# Fitting a nanobody to a Helicobacter DUF4156 protein

How does a binder grip a surface where charged side chains, which are comfortable in water, lie among small nonpolar patches? Burying a polar group costs energy unless a well-placed partner replaces the water it loses, so shape and chemistry must match together. Here the surface belongs to a DUF4156 domain-containing protein from Helicobacter, and the binder is a nanobody. All structures and outcomes below are computed, with each design judged at its predicted interface and none measured.

Target sequence: MGSYIKYAISACSSGLLAITLSGCFGSEPPKPQPKPKPEFKPSSLDEKARGITIASSKPYNCKIVGESEGYEEAGNTRGATKQKMRQGAINQLKNESVHAIAEGQKVMIAIGKEEMKCRVKEQVVVGEGKKKQVQVKYNEVDCTTWDPIPENAVILSYRIYGDLYDCGAK

Starting nanobody: QVQLQESGGGLVQPGGSLRLSCAASGDVSILEAMGWYRQSPGKQRELVATITSTGKLHHVYSVKGRFTISRENAKNAWYLQMNSLKPEDTGVYYCHARSFSGGSSWGQGTQVTVSS

The predicted pose of the binder on its target:
Amino acid sequence: MGSYIKYAISACSSGLLAITLSGCFGSEPPKPQPKPKPEFKPSSLDEKARGITIASSKPYNCKIVGESEGYEEAGNTRGATKQKMRQGAINQLKNESVHAIAEGQKVMIAIGKEEMKCRVKEQVVVGEGKKKQVQVKYNEVDCTTWDPIPENAVILSYRIYGDLYDCGAK
Amino acid sequence: QVQLQESGGGLVQPGGSLRLSCAASGDVSILEAMGWYRQSPGKQRELVATITSTGKLHHVYSVKGRFTISRENAKNAWYLQMNSLKPEDTGVYYCHARSFSGGSSWGQGTQVTVSS
């Protein structure tokens, strides 16, 4: 390569042609790099939902008025964590609760059931003897109790259910 | 602007059923949420149920398990199926819609009377 490169530079005549030595070998242009996935950002809280709060415990002297849920998806992103997914699901729970109350009604949410789903990548050996091959299999599983998430898994979604309480004008 | 027309109200015995219908006209693509309110004598108008443009359903606790909201996109209509009716369900039921911009539209109301 070194001798051919010096010879090819002389045959191609210029310093710019030293760059074209890669083209002189008949090579195609370098392949573009895959675009990186965007960073996961939790869903934001809608302006209409700003007055909705999460109760730390079942509220005193309040009337249950409804139920709602919040749903967060990781989508085609990177860096989704359980904490970020839960934060987004809480925001979505508040956002959705706007539709479960009358205009101007103020509520607090008591969080109930939470559910997390993951996709797990598994390698499976198929065939026998010298014909063994490694195949990749993907499964969707309930990972609600996982902390931390295994390296062969990614979070797909997070769902939170809540009860809506009207505590009046306190 | 969206105009709303209710139908299906009436007199029914306790434990009976009614189905309310709301037909929407105008530009329904602007609607974020559609639903039903009711007003009992001497009380303020209260929410009963909502269905969002994405199809999510919400029912207030007092009607959960008895009332069901649904939507028929092809007819620009939504419905309230009311089962196991009680005297306290008596009132005027209003079809309601809220736009993505925050504006509300109301129907004229239909009377529901649950009487033994």
């Amino acid at each position: 390569m070194g001798s051919y490169i010096k010879y090819a530079i002389s045959a191609c005549s210029s310093g710019l042609l030293a760059i074209t030595l890669s083209g002189c070998f008949g090579s195609e242009p370098p392949k573009p790099q895959p675009k990186p996935k965007p960073e996961f950002k939790p869903s934001s809280l809608d302006e209409k939902a700003r007055g909705i709060t999460i109760a730390s415990s079942k509220p005193y002297n309040c009337k249950i008025v409804g139920e709602s849920e919040g749903y967060e998806e990781a989508g085609n992103t990177r860096g989704a964590t359980k904490q970020k997914m839960r934060q987004g699901a809480i925001n979505q729970l508040k956002n959705e609760s706007v539709h479960a109350i009358a205009e101007g009604q103020k509520v607090m949410i008591a969080i109930g059931k939470e559910e997390m789903k993951c996709r797990v990548k598994e390698q499976v050996v198929v065939g026998e003897g010298k014909k063994k091959q490694v195949q990749v299999k993907y499964n969707e599983v309930d990972c609600t109790t996982w902390d931390p998430i295994p390296e062969n898994a990614v979070i797909l979604s997070y769902r939170i259910y809540g009860d809506l309480y009207d505590c009046g004008a306190k | 602007q969206v105009q709303l027309q209710e139908s299906g109200g009436g007199l029914v015995q306790p434990g009976g059923s009614l189905r309310l219908s709301c037909a929407a006209s105008g530009d329904v693509s602007i609607l974020e949420a559609m639903g039903w309110y009711r007003q009992s004598p001497g009380k303020q108008r209260e929410l009963v149920a909502t269905i969002t443009s994405t199809g999510k359903l919400h029912h207030v606790y007092s009607v959960k398990g008895r009332f069901t909201i649904s939507r028929e996109n092809a007819k620009n209509a939504w419905y309230l199926q009311m089962n196991s009716l009680k005297p306290e369900d008596t009132g005027v039921y209003y079809c309601h819609a809220r736009s993505f911009s925050g504006g509300s539209s109301w129907g004229q109301g239909t009377q529901v009377t649950v009487s033994s």

Residues are numbered sequentially along each chain, without an antibody numbering scheme. At the start, the nanobody's three binding loops (CDR1, CDR2 and CDR3) gather around a target helix bearing Glu96 and His99. Framework residues Tyr61 and Lys64 meet a target strand at Ile64, Val65 and Glu67.

Each round makes replacements in the reference, the best nanobody so far, which is initially the starting design.

## Round 1

In CDR1, Glu32 forms a salt bridge with target Lys48 and a hydrogen bond with target His99. In CDR3, Arg98 also bonds to that histidine, while Phe100 grazes the lysine. What happens with E32I, R98Y and F100S?

Prediction: Computed binding goes down sharply, and the model cannot place the nanobody reliably. Removing two charged partners of His99 at once may be responsible, though their effects cannot be separated.

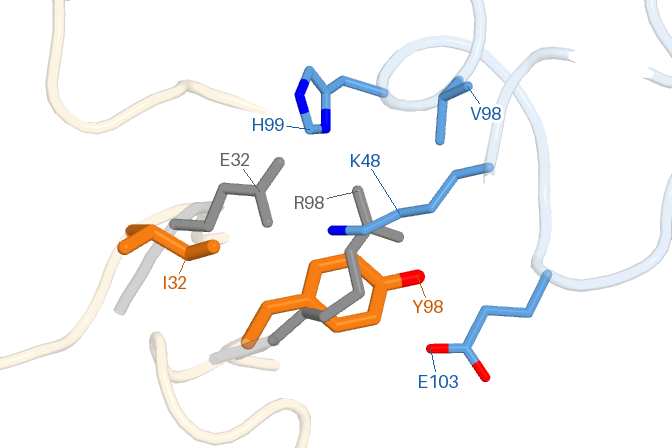
R98Y and E32I are laid onto the reference pose near target Lys48, His99 and Glu103, with old side chains gray, new ones orange and target residues blue. In every panel, a dashed line is a polar contact in that particular model; the description keeps to bonds found in a majority of the models.

## Round 2

E32D shortens the acid that reaches target Lys48. In CDR2, K56R changes a lysine resting on target Glu96, and H58F replaces a histidine that bonds to Glu96 and lies against target His99 and Ala100. Are these similar side chains interchangeable?

Prediction: The variant ranks far lower, with no dependable pose. Keeping a charge or a ring does not preserve reach or hydrogen bonding, which may matter here.

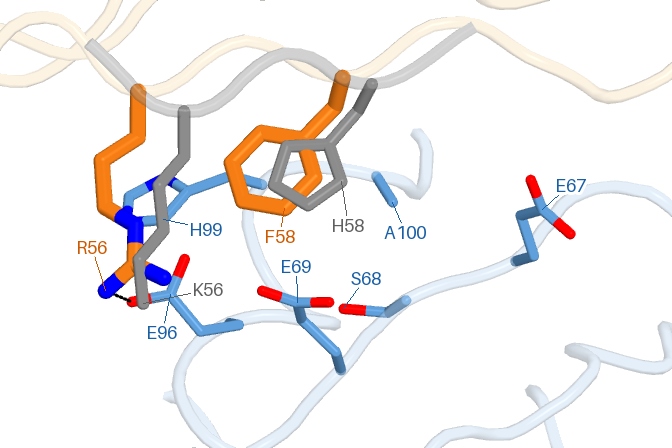
H58F and K56R are shown near target Glu69, Glu96 and His99.

## Round 3

The nanobody's Thr52 leans on target His99, and its Lys56 on target Glu96. How does CDR2 respond to T52S and K56E?

Prediction: Computed binding falls steeply and the arrangement becomes uncertain. A new negative charge beside Glu96 could be repelled, although the lost threonine methyl group may also count.

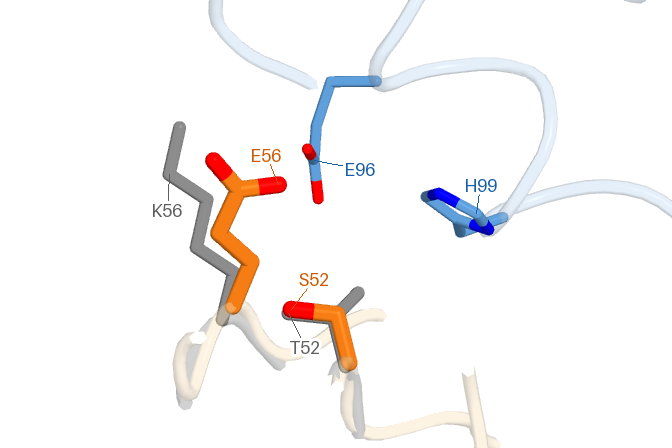
K56E and T52S are overlaid on the reference pose beside target Glu96 and His99.

## Round 4

Ala33 in CDR1 brushes target His99, Lys56 contacts target Glu96, and Phe100 just reaches target Lys48. What follows from A33P, K56Y and F100P?

Prediction: This design ranks much lower and has no convincing placement. Prolines restrict the backbone and might distort both loops, while tyrosine may be too bulky at position 56.

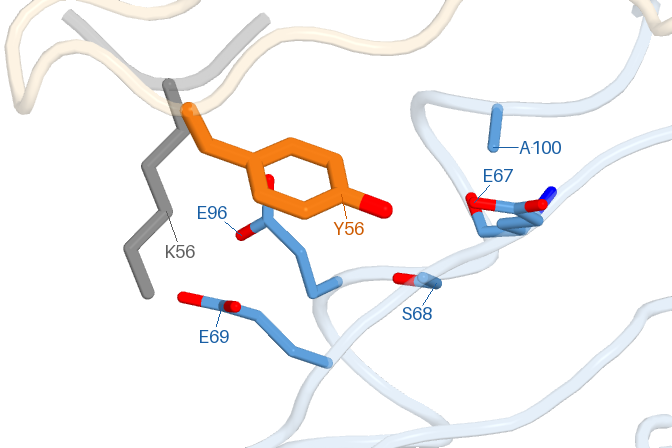
K56Y is superimposed on the reference pose near target Glu69, Glu96 and Ala100.

## Round 5

Leu57 in CDR2 and Gly103 in CDR3 make no lasting target contact, whereas His58 touches target Glu96, His99 and Ala100. Where do L57I, H58F and G103E leave the design?

Prediction: Computed binding goes down, and the pose is unreliable. Both variants with Phe58 have lost ground, suggesting that a wholly nonpolar ring suits this spot poorly, but neither tests it alone.

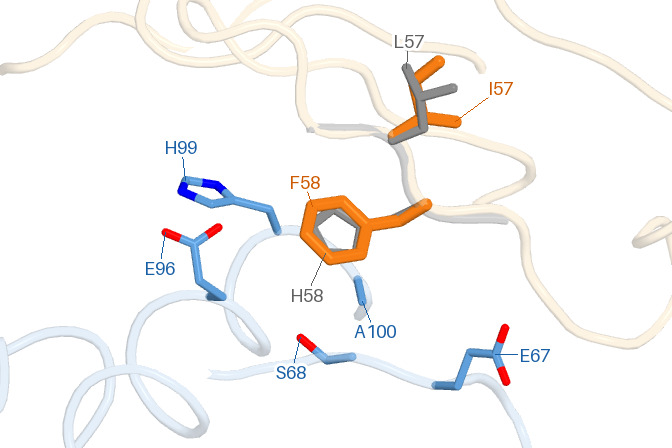
H58F and L57I appear with target Glu67, Ser68, Glu96 and His99.

## Round 6

Thr52 and Lys56 rest on the target helix, and Ser104 in CDR3 hydrogen-bonds to target Glu103. What is the effect of T52L, K56V and S104G?

Prediction: The ranking drops a long way, with no clear docking position. All three replacements remove polar side-chain groups, and the added hydrocarbon probably offers this charged surface little in return.

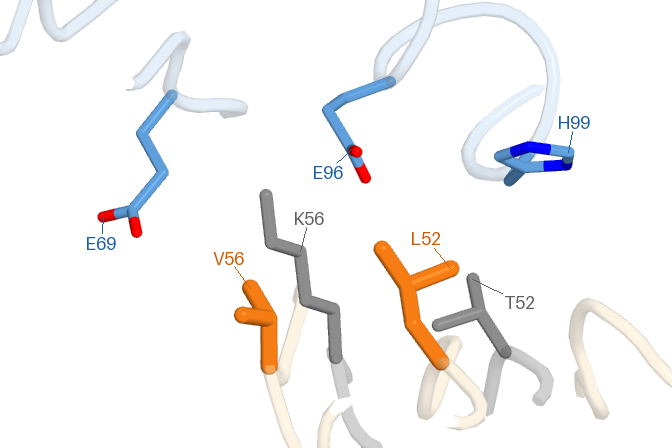
K56V and T52L are drawn near target Glu69, Glu96 and His99.

## Round 7

Thr50 in CDR2 sits against target His99 and bonds to its backbone, while Phe100 hardly meets target Lys48. How do T50Y and F100E fare?

Prediction: Computed binding goes far down, leaving no trustworthy pose. A large ring may not fit where threonine approaches the helix so closely, though the new glutamate could contribute.

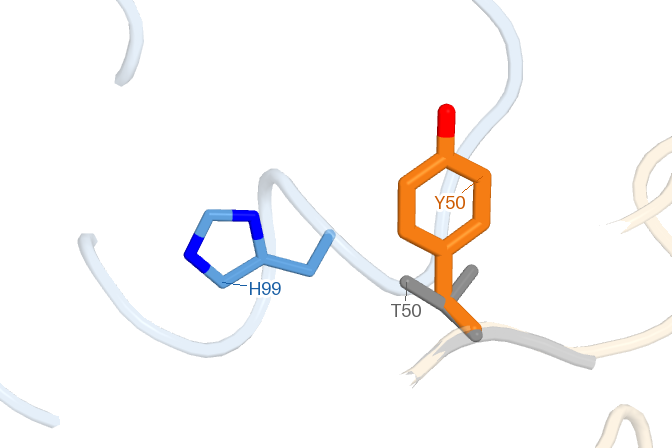
T50Y is shown beside target His99.

## Round 8

T50S keeps the hydroxyl that bonds to target His99 but drops a methyl group. K56H puts a ring in place of the lysine touching target Glu96. Which way does the ranking move?

Prediction: It moves much lower, and the model settles on no pose. Lost packing at position 50 or an awkward ring at 56 is possible, but no contacts are available to decide.

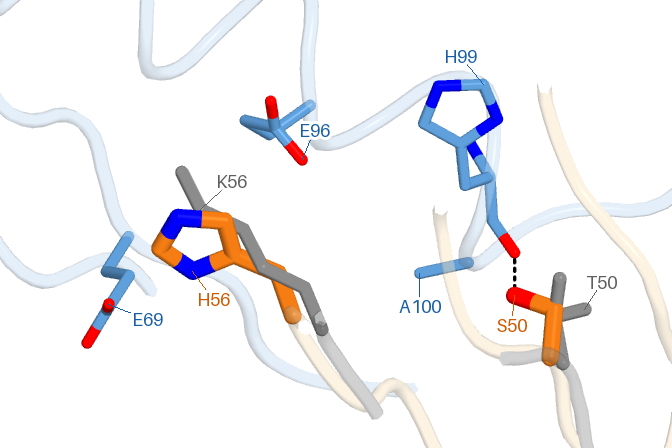
K56H and T50S are displayed near target Glu96, His99 and Ala100.

## Round 9

Thr52, Lys56 and His58 together face target Glu96, His99 and Ala100. What do T52H, K56S and H58Y do to this side of CDR2?

Prediction: Computed binding goes up greatly, and this variant becomes the reference. The nanobody shifts. Its Ser56 bonds to the backbone of target Tyr71 while touching Glu96, its Tyr58 lies against target His99 and Leu164, and its His52 grazes Glu96.

The backbone of Gly55 now bonds to target Arg159, Leu57 pairs backbone to backbone with target Glu69, and Leu47 gains contact with target His99. Meanwhile, Glu32 loses its target contacts. A small serine may let CDR2 approach the target's strands, but the gain belongs to the three replacements together.

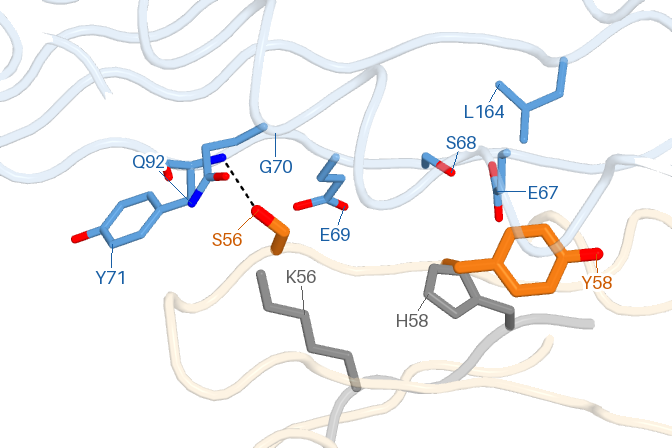
H58Y and K56S are shown with target Glu69, Tyr71 and Leu164.

## Round 10

In the new reference, Ser56 bonds to the backbone of target Tyr71, and Tyr58 covers target His99 and Leu164. What comes of S56Y and Y58D?

Prediction: The variant ranks far lower and cannot be positioned with confidence. Tyrosine probably crowds the serine's space, while aspartate trades a packing surface for negative charge in an acidic neighborhood.

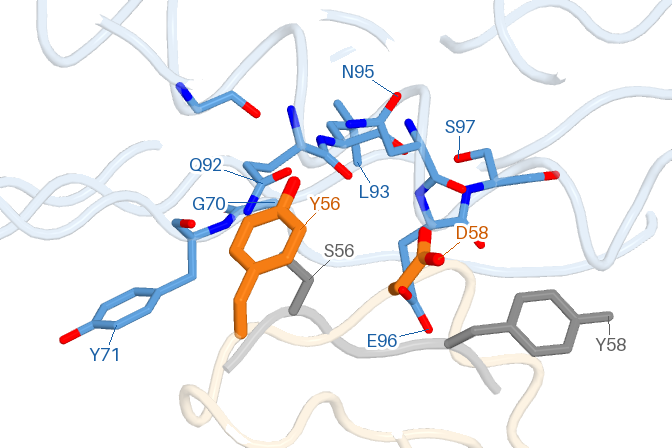
Y58D and S56Y are laid over the reference pose near target Tyr71, Gln92 and Glu96.

## Round 11

His52 lightly touches target Glu96, Gly55 bonds through its backbone to target Arg159, and Ser56 bonds to target Tyr71. How does the loop take H52N, G55E and S56T?

Prediction: Computed binding drops heavily, with no reliable complex. Glycine permits backbone shapes that glutamate disfavors, and threonine adds a branch close to the target. Either could upset the fit.

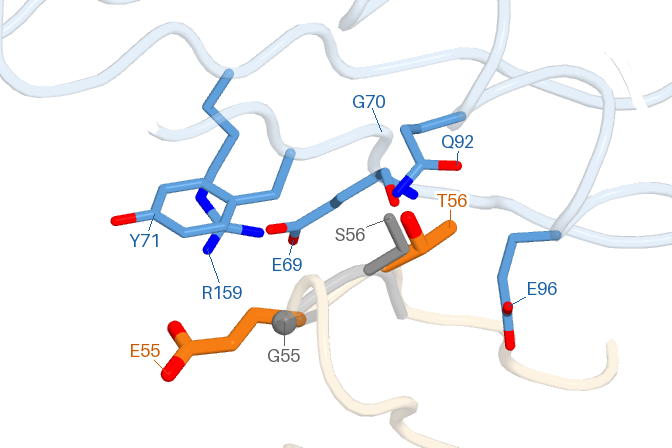
S56T and G55E are overlaid on the reference pose near target Glu69, Tyr71 and Arg159.

## Round 12

Thr50 still contacts target His99, while Ser56 meets target Tyr71 and Glu96. What happens when T50Y and S56N enlarge both?

Prediction: The design ranks much lower, and its placement is unresolved. Tyr50 has now appeared in two large losses, consistent with limited room, although the asparagine may share the blame.

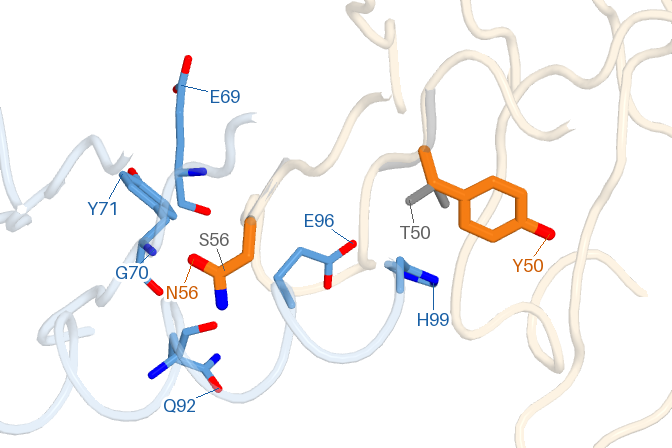
S56N and T50Y are superimposed on the reference pose near target Tyr71, Glu96 and His99.

## Round 13

In CDR2, Thr54 hydrogen-bonds to target Gln92, and Leu57 both rests on target Glu69 and pairs with its backbone. What do T54W and L57K bring?

Prediction: Computed binding goes down. Lys57 keeps both kinds of contact with Glu69 but forms no salt bridge. Trp54 only skims target Tyr71 and Gln92, so the likely cost is a hydrogen bond lost for little new packing.

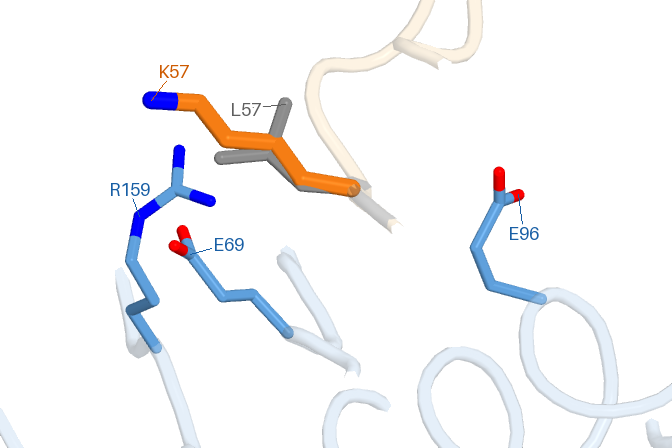
L57K is drawn with target Glu69, Glu96 and Arg159.

## Round 14

The nanobody's Tyr58 lies against target His99 and Leu164, while its Phe100 has no persistent target contact. How do Y58T and F100Y compare with the reference?

Prediction: The variant ranks higher and is carried forward as the reference. Thr58 touches and hydrogen-bonds to target Ser68, while Tyr100 stays clear of the target. This points toward position 58, where a short polar side chain may suit the strand, though the replacements are not tested separately.

Nearby, Leu47 gains packing on target Ala100, His52 on Glu96, and Thr54 on Tyr71. Gly55 loses its bond to target Arg159, and Ser56 leaves target Tyr71 and Glu96 for Glu69 and Arg159.

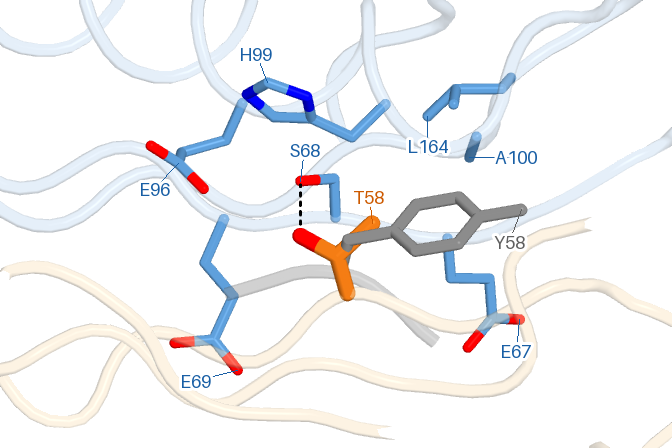
Y58T is shown with target Ser68, His99 and Leu164.

## Round 15

Thr54 now rests on target Tyr71, its backbone and Ser56 both bond to target Arg159, and Leu57 pairs with the backbone of target Glu69. What results from T54S, S56N and L57M?

Prediction: Computed binding declines sharply, and no firm pose emerges. Asparagine again accompanies a loss, suggesting a tight space at position 56, though Ser54 also offers less surface for packing.

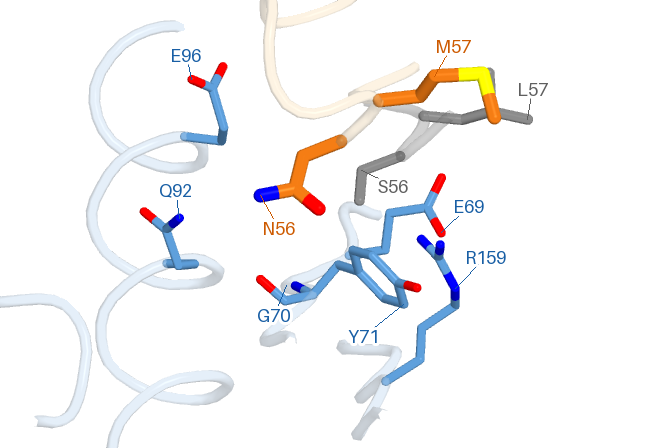
S56N and L57M appear near target Glu69, Tyr71 and Arg159.

## Round 16

The nanobody's His52 sits against target Glu96. Its Arg98 forms a salt bridge with that glutamate and also touches and bonds to target His99. What is the outcome of H52D and R98N?

Prediction: The variant ranks far lower, without a credible pose. Adding an acid beside Glu96 while removing its positive partner probably makes the charges a poor match.

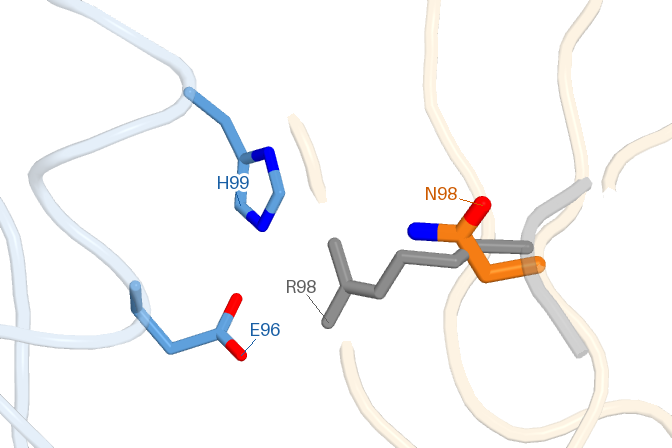
R98N is laid onto the reference pose beside target Glu96 and His99.

## What this target wants

The best design comes from round 14 and carries T52H, K56S, H58T and F100Y relative to the start. Its computed binding is far higher, and its interface is predicted with confidence.

Final nanobody: QVQLQESGGGLVQPGGSLRLSCAASGDVSILEAMGWYRQSPGKQRELVATIHSTGSLTHVYSVKGRFTISRENAKNAWYLQMNSLKPEDTGVYYCHARSYSGGSSWGQGTQVTVSS

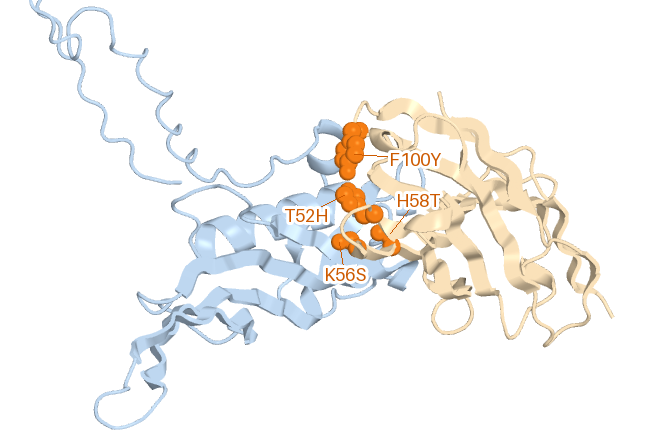
The whole final complex shows the target in pale blue and the nanobody in pale orange, with side chains that differ from the start as orange spheres.

The predictions favor a binder that runs along the target's strand. Nanobody residues Leu57, His59 and Tyr61 pair backbone to backbone with target Glu69, Glu67 and Val65, respectively. Tyr61 also covers target Ile64, and Lys64 forms a salt bridge with target Glu67. Beside these contacts, small hydroxyl-bearing side chains appear to suit CDR2: Thr54 against target Tyr71, Ser56 bonding to target Arg159, and Thr58 bonding to target Ser68.

At the target's helix, the predictions favor a long, positive side chain at nanobody position 98 to engage Glu96 and His99. His52 adds a ring against target Glu96, and Leu47 supplies nonpolar packing on target His99 and Ala100.

The predictions discourage bulk at nanobody positions 50 and 54, anything larger than serine at 56, loss of Gly55 or Arg98, and new acids facing the target's glutamates. Because every round combines replacements, these preferences remain inferences, and whether any design really binds is unknown.